Interviewer: The target is dynein light chain from Bursaphelenchus.

Target sequence: MSAVAKKNSPKISLKFLDIDSEKAEFAQKVVAQFLDSLADSKFNTPALAKALKQAFDQRYGPAWHCAVGSSFGSSVAHEENHFIFFHVDNFAVLLFKSGNNA

Starting minibinder: SEIMEILSESGKKVEVTLELVEEDGDKFLFIYFDKNGRKKEIAIYVEKNYTMKQARRMAKKLYIND

The two are predicted to dock like this:
């Protein structure tokens, strides 16, 4: 069975939040703006990961980490109060802040 | 690069290759093959000079959906 394609736009699905709602909303905005700016069908997972990391570093300070790929999840949800996991279509996005704030 | 095993969602062991991307030193890849034999990867942007030890610790927190 295939997923229902009600829209032509990608779906963003929140899976796990250990982060305040303001940051979670900002992450979704950054993804939406990134996807809206794509002129072609080539979804570039490294480019999305870089965009999120850079936006979060700029707005909230270093050091954020962002992972983008297909079909993965996180088995440990207690890393920090700076952790979000969500999907863009069938791509998983993990965004979290490193504890290395020297 | 380094090879390690992580778990799938169903609890199977999945072999993952960890590659630090040297061009910037702030990116690494988790590379694995899915149940259909297709090559998959997870692109991860991190701090500069990320170590393989840090990448292994990161990998242990992830699982592959199957």
């Amino acid at each position: 069975m295939s997923a229902v394609a009600k829209k032509n736009s990608p779906k963003i699905s929140l899976k796990f939040l250990d982060i305040d709602s303001e940051k979670a909303e900002f992450a979704q905005k950054v993804v939406a703006q990134f996807l809206d700016s794509l002129a072609d069908s080539k979804f570039n997972t490294p480019a999305l990961a870089k965009a999120l990391k850079q936006a979060f570093d700029q707005r909230y300070g270093p050091a954020w980490h962002c992972a983008v790929g297909s079909s993965f999840g996180s088995s440990v949800a207690h890393e920090e109060n700076h952790f979000i996991f969500f999907h863009v279509d069938n791509f998983a996005v993990l965004l979290f802040k490193s504890g290395n704030n020297a | 690069s380094e090879i390690m095993e992580i778990l799938s969602e169903s609890g199977k062991k999945v072999e993952v290759t960890l590659e630090l991307v040297e061009e910037d030193g702030d990116k690494f890849l988790f590379i694995y093959f899915d149940k259909n034999g297709r090559k998959k990867e997870i692109a991860i942007y991190v701090e500069k000079n990320y170590t393989m030890k840090q990448a292994r610790r990161m990998a242990k927190k992830l699982y592959i959906n199957d």

Designer: All structures and binding effects here are predictions from modelled interfaces, not measurements.

Interviewer: What does I44V do to the binder?

Designer: Predicted affinity is much lower. I44, on the binder's fourth strand, rests against target A67, and with valine no reliable pose emerges. The shorter side chain may not reach far enough.

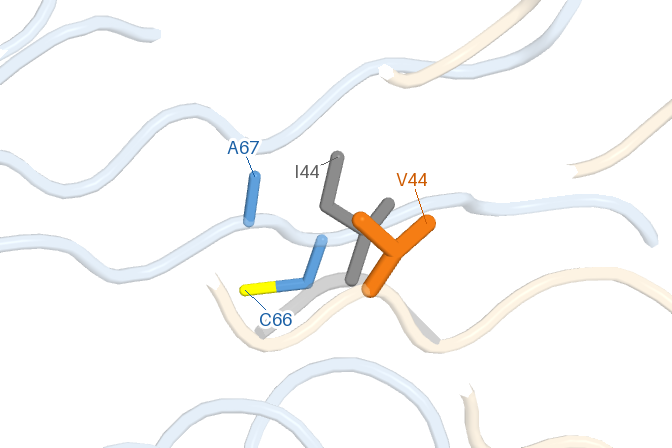
I44V near target C66 and A67, with the old side chain gray, the new one orange and target residues blue. In every panel, a dashed line is a polar contact in that particular model; a bond that most other predictions lack is treated as absent in the text.

Interviewer: And A43Q with Q54R?

Designer: The pair has far lower predicted affinity. Binder A43 touches target P46 and forms a backbone hydrogen bond with target V68, while binder Q54, in the helix, only grazes the target. Glutamine might crowd the paired strands, but the placement is uncertain and either change could be responsible.

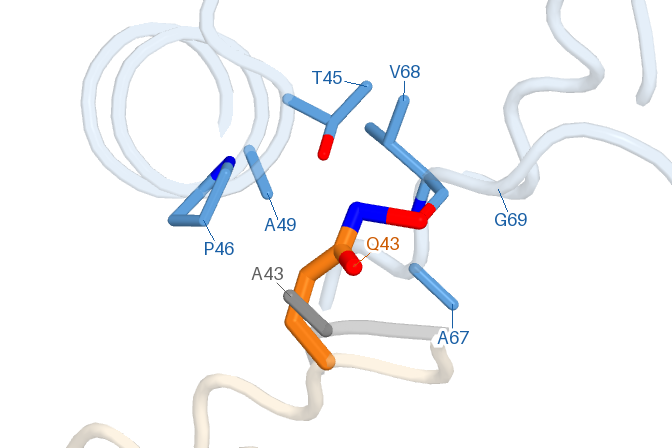
A43Q near target T45, P46 and V68.

Interviewer: How does Y63M fare?

Designer: Predicted affinity drops sharply. Y63, on the binder's fifth strand, lies against target G73 and S74 and bonds to the G73 backbone. Methionine could make that same bond, so the old contacts don't explain why no convincing pose appears.

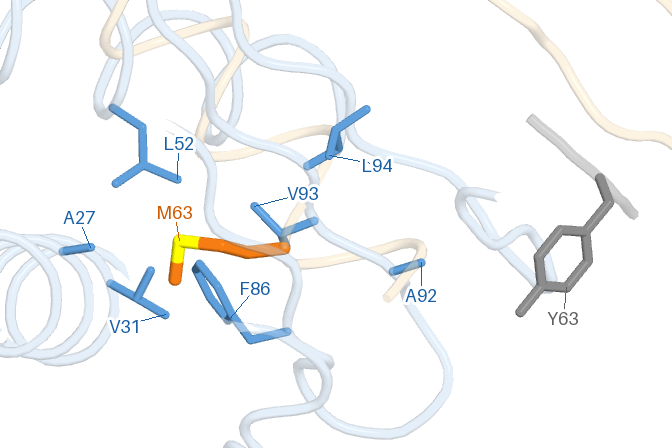
Y63M laid onto the earlier pose, with target residues including V31, L52 and L94.

Interviewer: What about Y45H?

Designer: It is much lower in predicted affinity, with no dependable pose. Binder Y45 bonds to target C66 through its backbone and spreads its ring over P46, A49, K50 and K53 on a target helix. Smaller, more polar histidine probably covers that surface poorly.

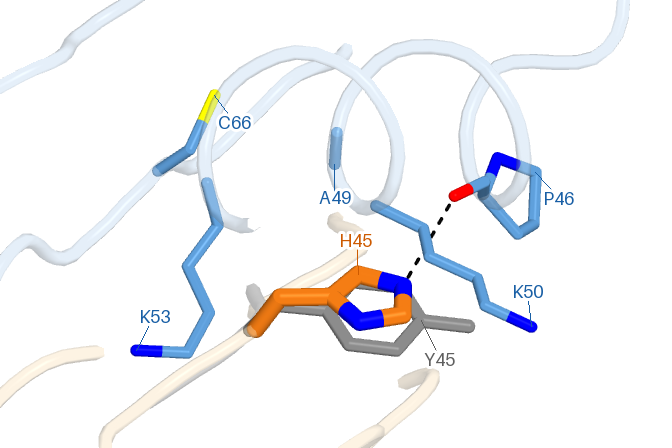
Y45H near target P46, A49, K50 and K53.

Interviewer: What happens with I44W and Y63I together?

Designer: Predicted affinity is higher, and this becomes the working design. Where I44 met only A67, tryptophan spans target H65, C66, A67, L94 and F96, a largely hydrophobic patch suited to a broad ring. Binder I63 keeps the backbone bond to target G73 and still touches S74.

Elsewhere, binder D26 gains a salt bridge to target K50, and binder F28 meets target P46. Binder Y45 loses P46 and its bond to C66, and binder V46 leaves target H65. This candidate alone cannot divide the credit between the changes.

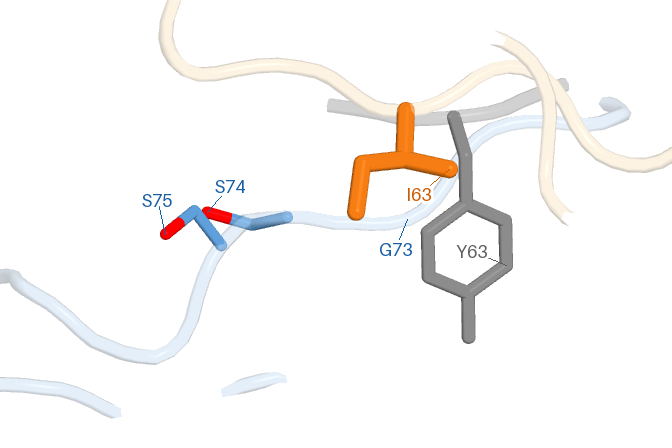
Y63I beside target G73, S74 and S75.

Interviewer: From there, what of A43I plus L62M?

Designer: Predicted affinity falls a long way, and the binder has no clear placement. Its A43 sat against target T45 and P46, and its L62 against target F72. Branched isoleucine may be too bulky there, though the methionine could also contribute.

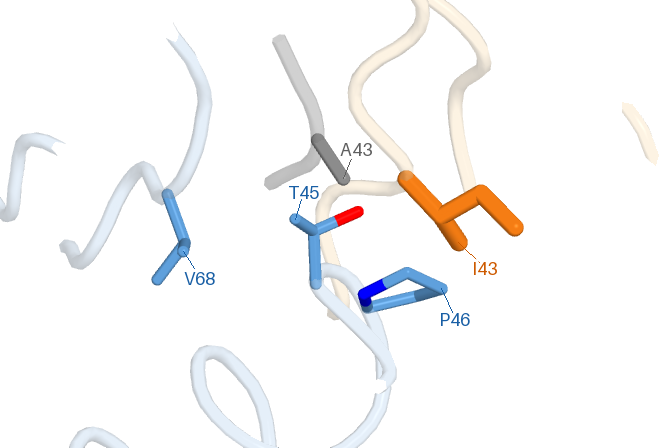
A43I laid onto the earlier pose, near target T45, P46 and V68.

Interviewer: Suppose the change is W44I.

Designer: Then predicted affinity is far lower, without a trustworthy pose. This is the starting binder with only Y63I, so the working design's advantage depends on tryptophan. Isoleucine presumably cannot cover the target patch running from H65 to F96.

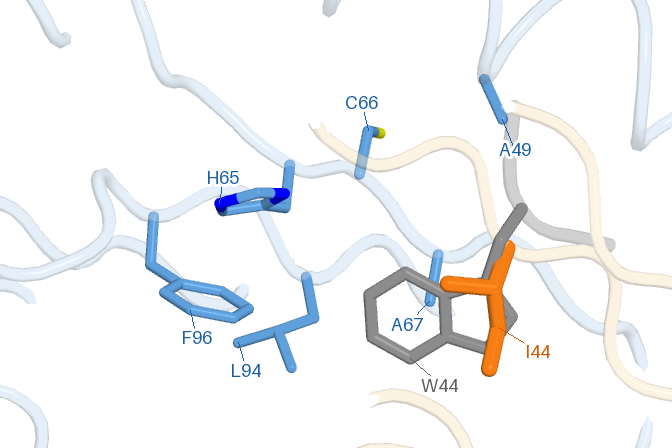
W44I near target H65, A67, L94 and F96.

Interviewer: How about I42E with K61I?

Designer: That candidate is much lower in predicted affinity. Binder I42 leaned on target F72, and binder K61, in the helix, made a backbone bond to target S75. A charge beside the phenylalanine ring could be costly, but the pose is unresolved and I can't separate the changes.

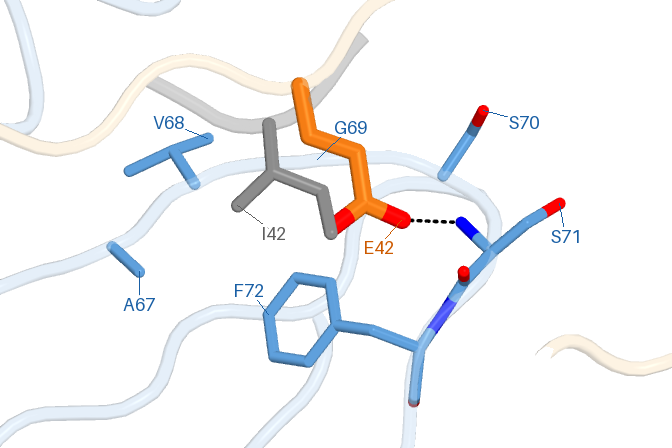
I42E near target V68, S71 and F72.

Interviewer: And E41V with W44E?

Designer: Predicted affinity is far lower. The binder adopts a different pose: position 41 exchanges its hydrogen bond to target T45 for contact and a backbone bond with target H78. Binder E44 bonds to target S75, away from the patch tryptophan covered. Glutamate likely suits that patch badly, although valine may share the blame.

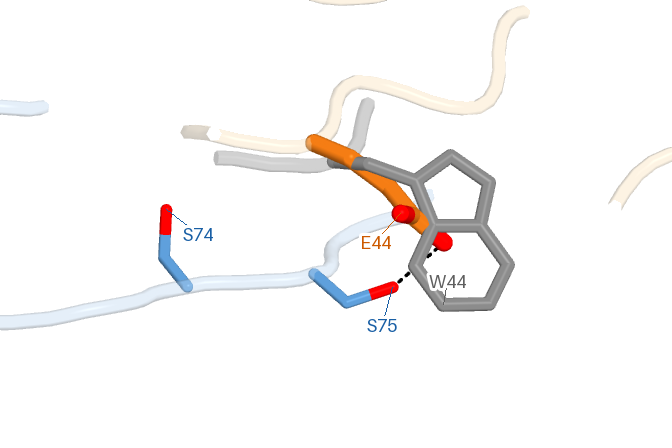
W44E near target S74 and S75, with the old binder laid onto the new pose.

Interviewer: What comes of W44F and E47D?

Designer: Predicted affinity is lower. Phenylalanine retains target H65, C66, A67 and F96 but misses L94. In a binder loop, D47 reaches target A63 and H65, where E47 had no lasting contact. The pose shifts, and the binder loses contacts with target T45, S71 and S75. The smaller ring may fill the site less well, but its effect isn't isolated.

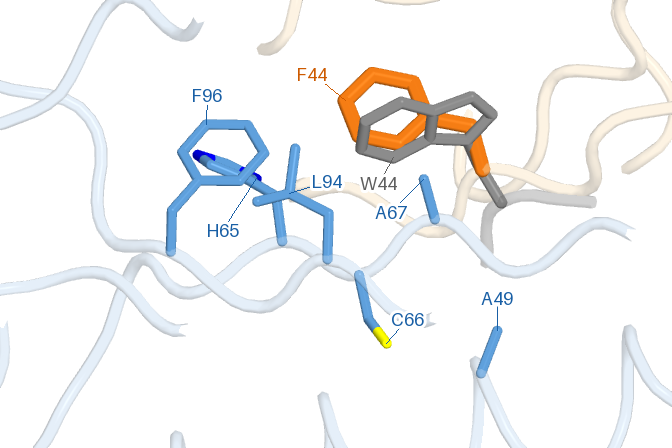
W44F near target H65, A67, L94 and F96.

Interviewer: What does L62F do alone?

Designer: Predicted affinity is about the same. The side chain trades target F72 for A67 and L94, and binder Y45 regains its backbone bond to target C66 while leaving target Q54. One hydrophobic contact seems to substitute for another, and the working design keeps leucine.

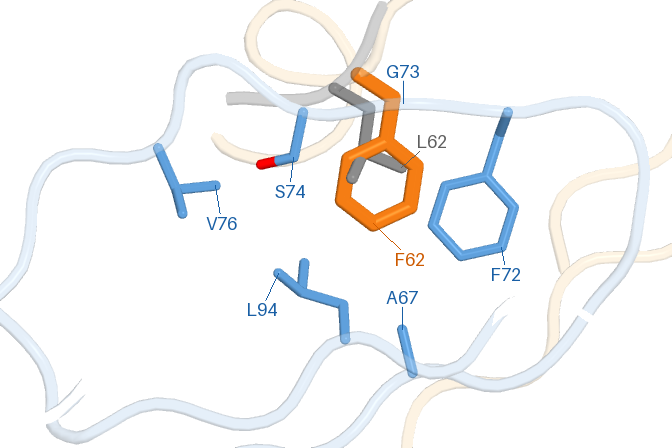
L62F near target A67, F72 and L94.

Interviewer: And I63S with N65L?

Designer: They leave predicted affinity essentially unchanged, and neither is kept. Binder S63 loses target S74 but still bonds to the G73 backbone. In the following loop, L65 touches target S71 and F72 and bonds to the S71 backbone, as asparagine did. The backbone may matter most here, though that leaves Y63M unexplained.

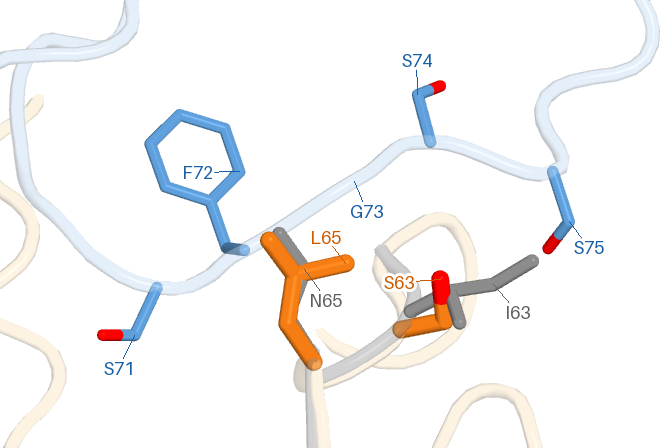
I63S and N65L along target S71 to S75.

Interviewer: Between those positions, what about I64S?

Designer: Predicted affinity is much lower, and no credible pose is found. Binder I64 only brushes target S71 and F72, so its target contacts explain little. It may support the binder's own fold in a way that small, polar serine cannot.

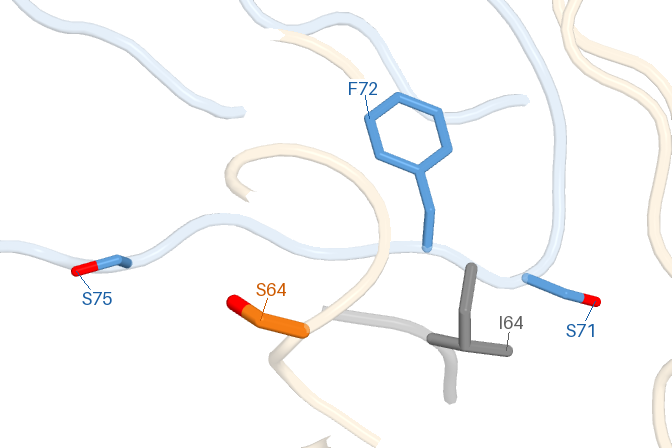
I64S laid onto the earlier pose, near target S71, F72 and S75.

Interviewer: How does K40Y turn out?

Designer: It gives higher predicted affinity and becomes the working design. K40, on the binder's fourth strand, hardly reached target S70 and S71, whereas tyrosine settles against S71. A flat ring plausibly covers this loop better than a flexible, charged chain. Binder K61 also gains target F96, while W44 loses target L94, so that contact appears dispensable.

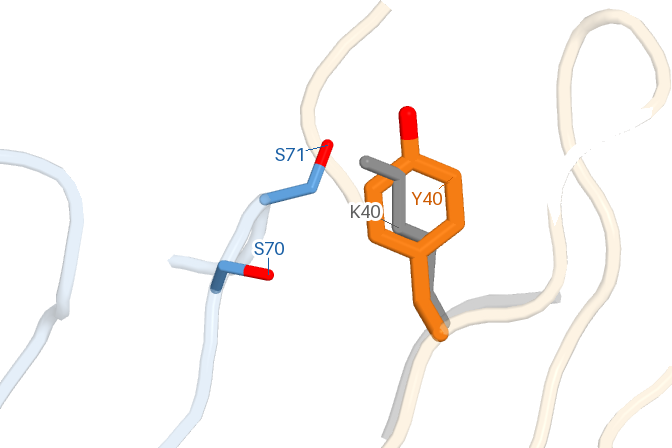
K40Y beside target S70 and S71.

Interviewer: What about Y45K with M58I?

Designer: Predicted affinity is far lower, with no settled pose. Binder Y45 covered target A49, K50, K53 and Q54, and binder M58, in the helix, touched target H65 and F96. Lysine would put positive charge beside target lysines, and isoleucine has less reach than methionine. Either could hurt.

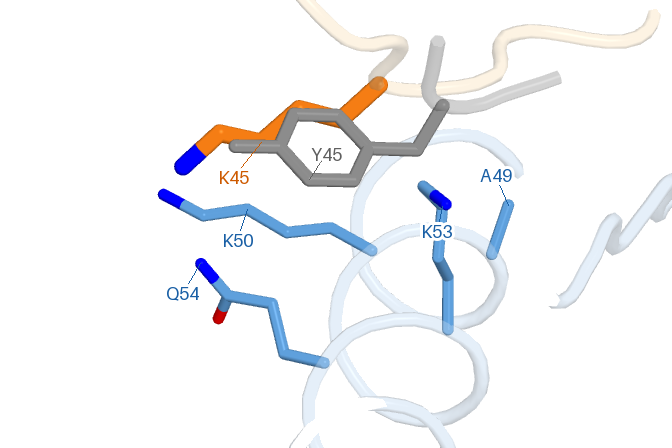
Y45K laid onto the earlier pose, near target A49, K50, K53 and Q54.

Interviewer: And E41M?

Designer: There is a large drop in predicted affinity. Both side chains merely skim target T45 and V68 to S70, and the binder even gains contacts with target Q54, L94 and A102. The contacts don't account for this result.

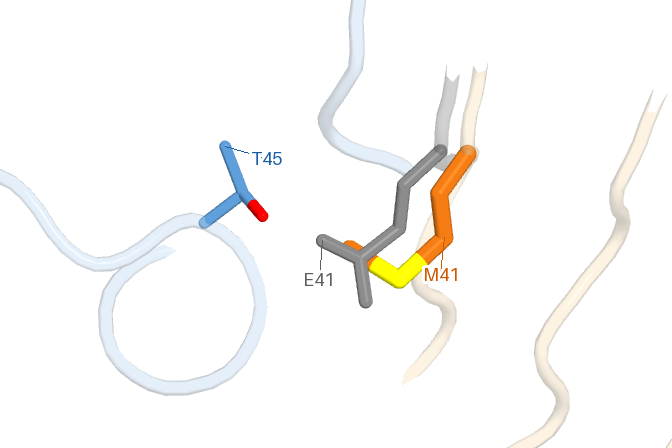
E41M near target T45.

Interviewer: What does K60V do?

Designer: Predicted affinity goes down. K60, in the binder's helix, just grazed target S75, and valine makes no lasting contact. Binder M58 loses target H65, and binder K61 loses target F96. Valine is a poor helix former and may disturb these neighbours.

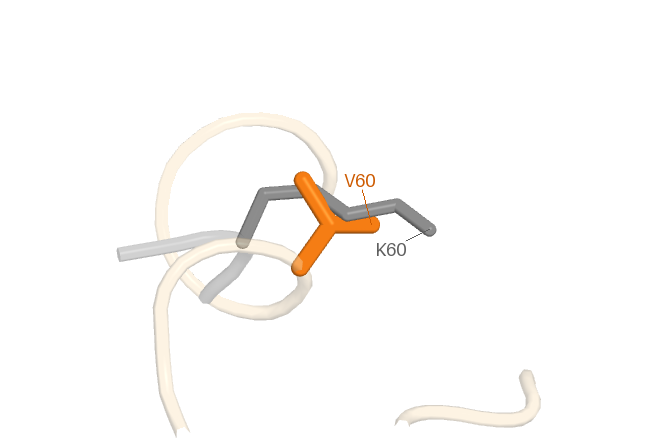
K60V, with no target residue close enough to draw.

Interviewer: And K60H at the same position?

Designer: Predicted affinity holds about level, so lysine stays. Binder H60 makes a hydrogen bond to target S75 involving the backbone, with no evident benefit. Lysine's full charge seems unnecessary here.

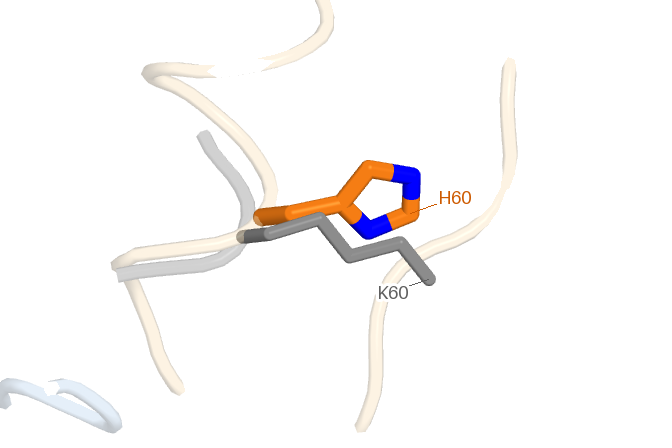
K60H, with no target residue near enough to show.

Interviewer: How does A43L fare?

Designer: Predicted affinity is much lower. Leucine keeps alanine's contacts with target T45 and P46 and the backbone bond to V68. Binder F30 loses target P46, however, while binder Q54 picks up target A102. Together with the glutamine and isoleucine candidates, this suggests little room for a larger side chain.

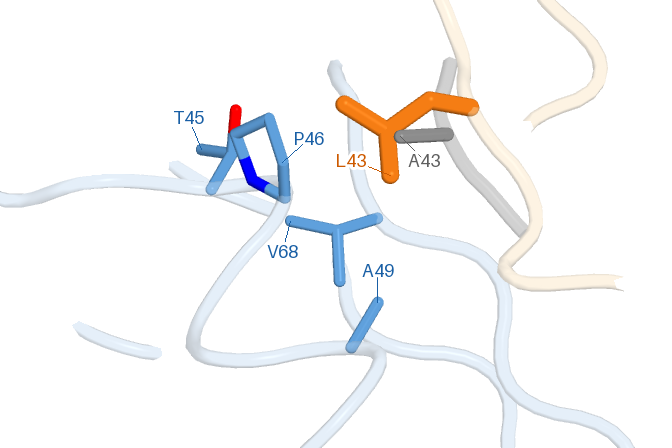
A43L near target T45, P46, A49 and V68.

Interviewer: Which design is best overall?

Designer: The one carrying K40Y, I44W and Y63I. Its predicted affinity is far higher than the starting binder's, and its interface is modelled with confidence.

Final sequence: SEIMEILSESGKKVEVTLELVEEDGDKFLFIYFDKNGRKYEIAWYVEKNYTMKQARRMAKKLIIND

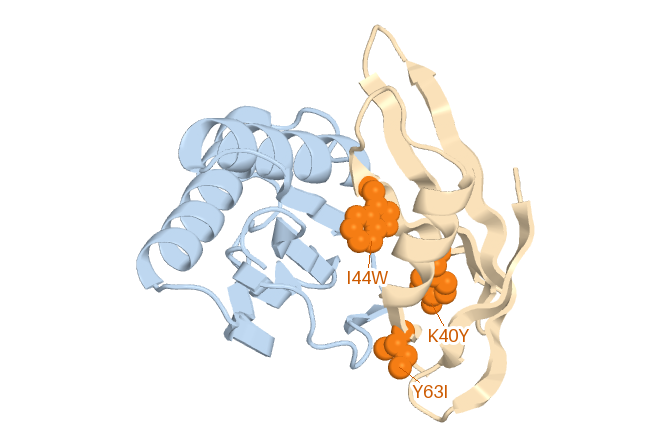
The final complex, with the target pale blue, the binder pale orange and the changed side chains as orange spheres.

Interviewer: What does this target want from a binder?

Designer: The predictions favor backbone pairing along its strands, from binder A43 to target V68 and from binder 61, 63 and 65 to target S75, G73 and S71. They favor a small side chain at binder 43, tryptophan at 44 over target H65, C66, A67 and F96, and tyrosines at 45 against the target helix and at 40 against target S71.

Hydrophobic binder residues at 42 and 62 meet target F72, and M58 meets target H65 and F96, though 42 and 58 are changed only in pairs. Binder D26 complements target K50. Leucine or phenylalanine serves at binder 62, lysine or histidine at 60, and positions 63 and 65 tolerate serine and leucine together.

The predictions disfavor bulk at binder 43, smaller or charged residues at 44 and 45, and valine at 60. They also favor keeping binder E41 and I64, whose importance their faint target contacts would not reveal.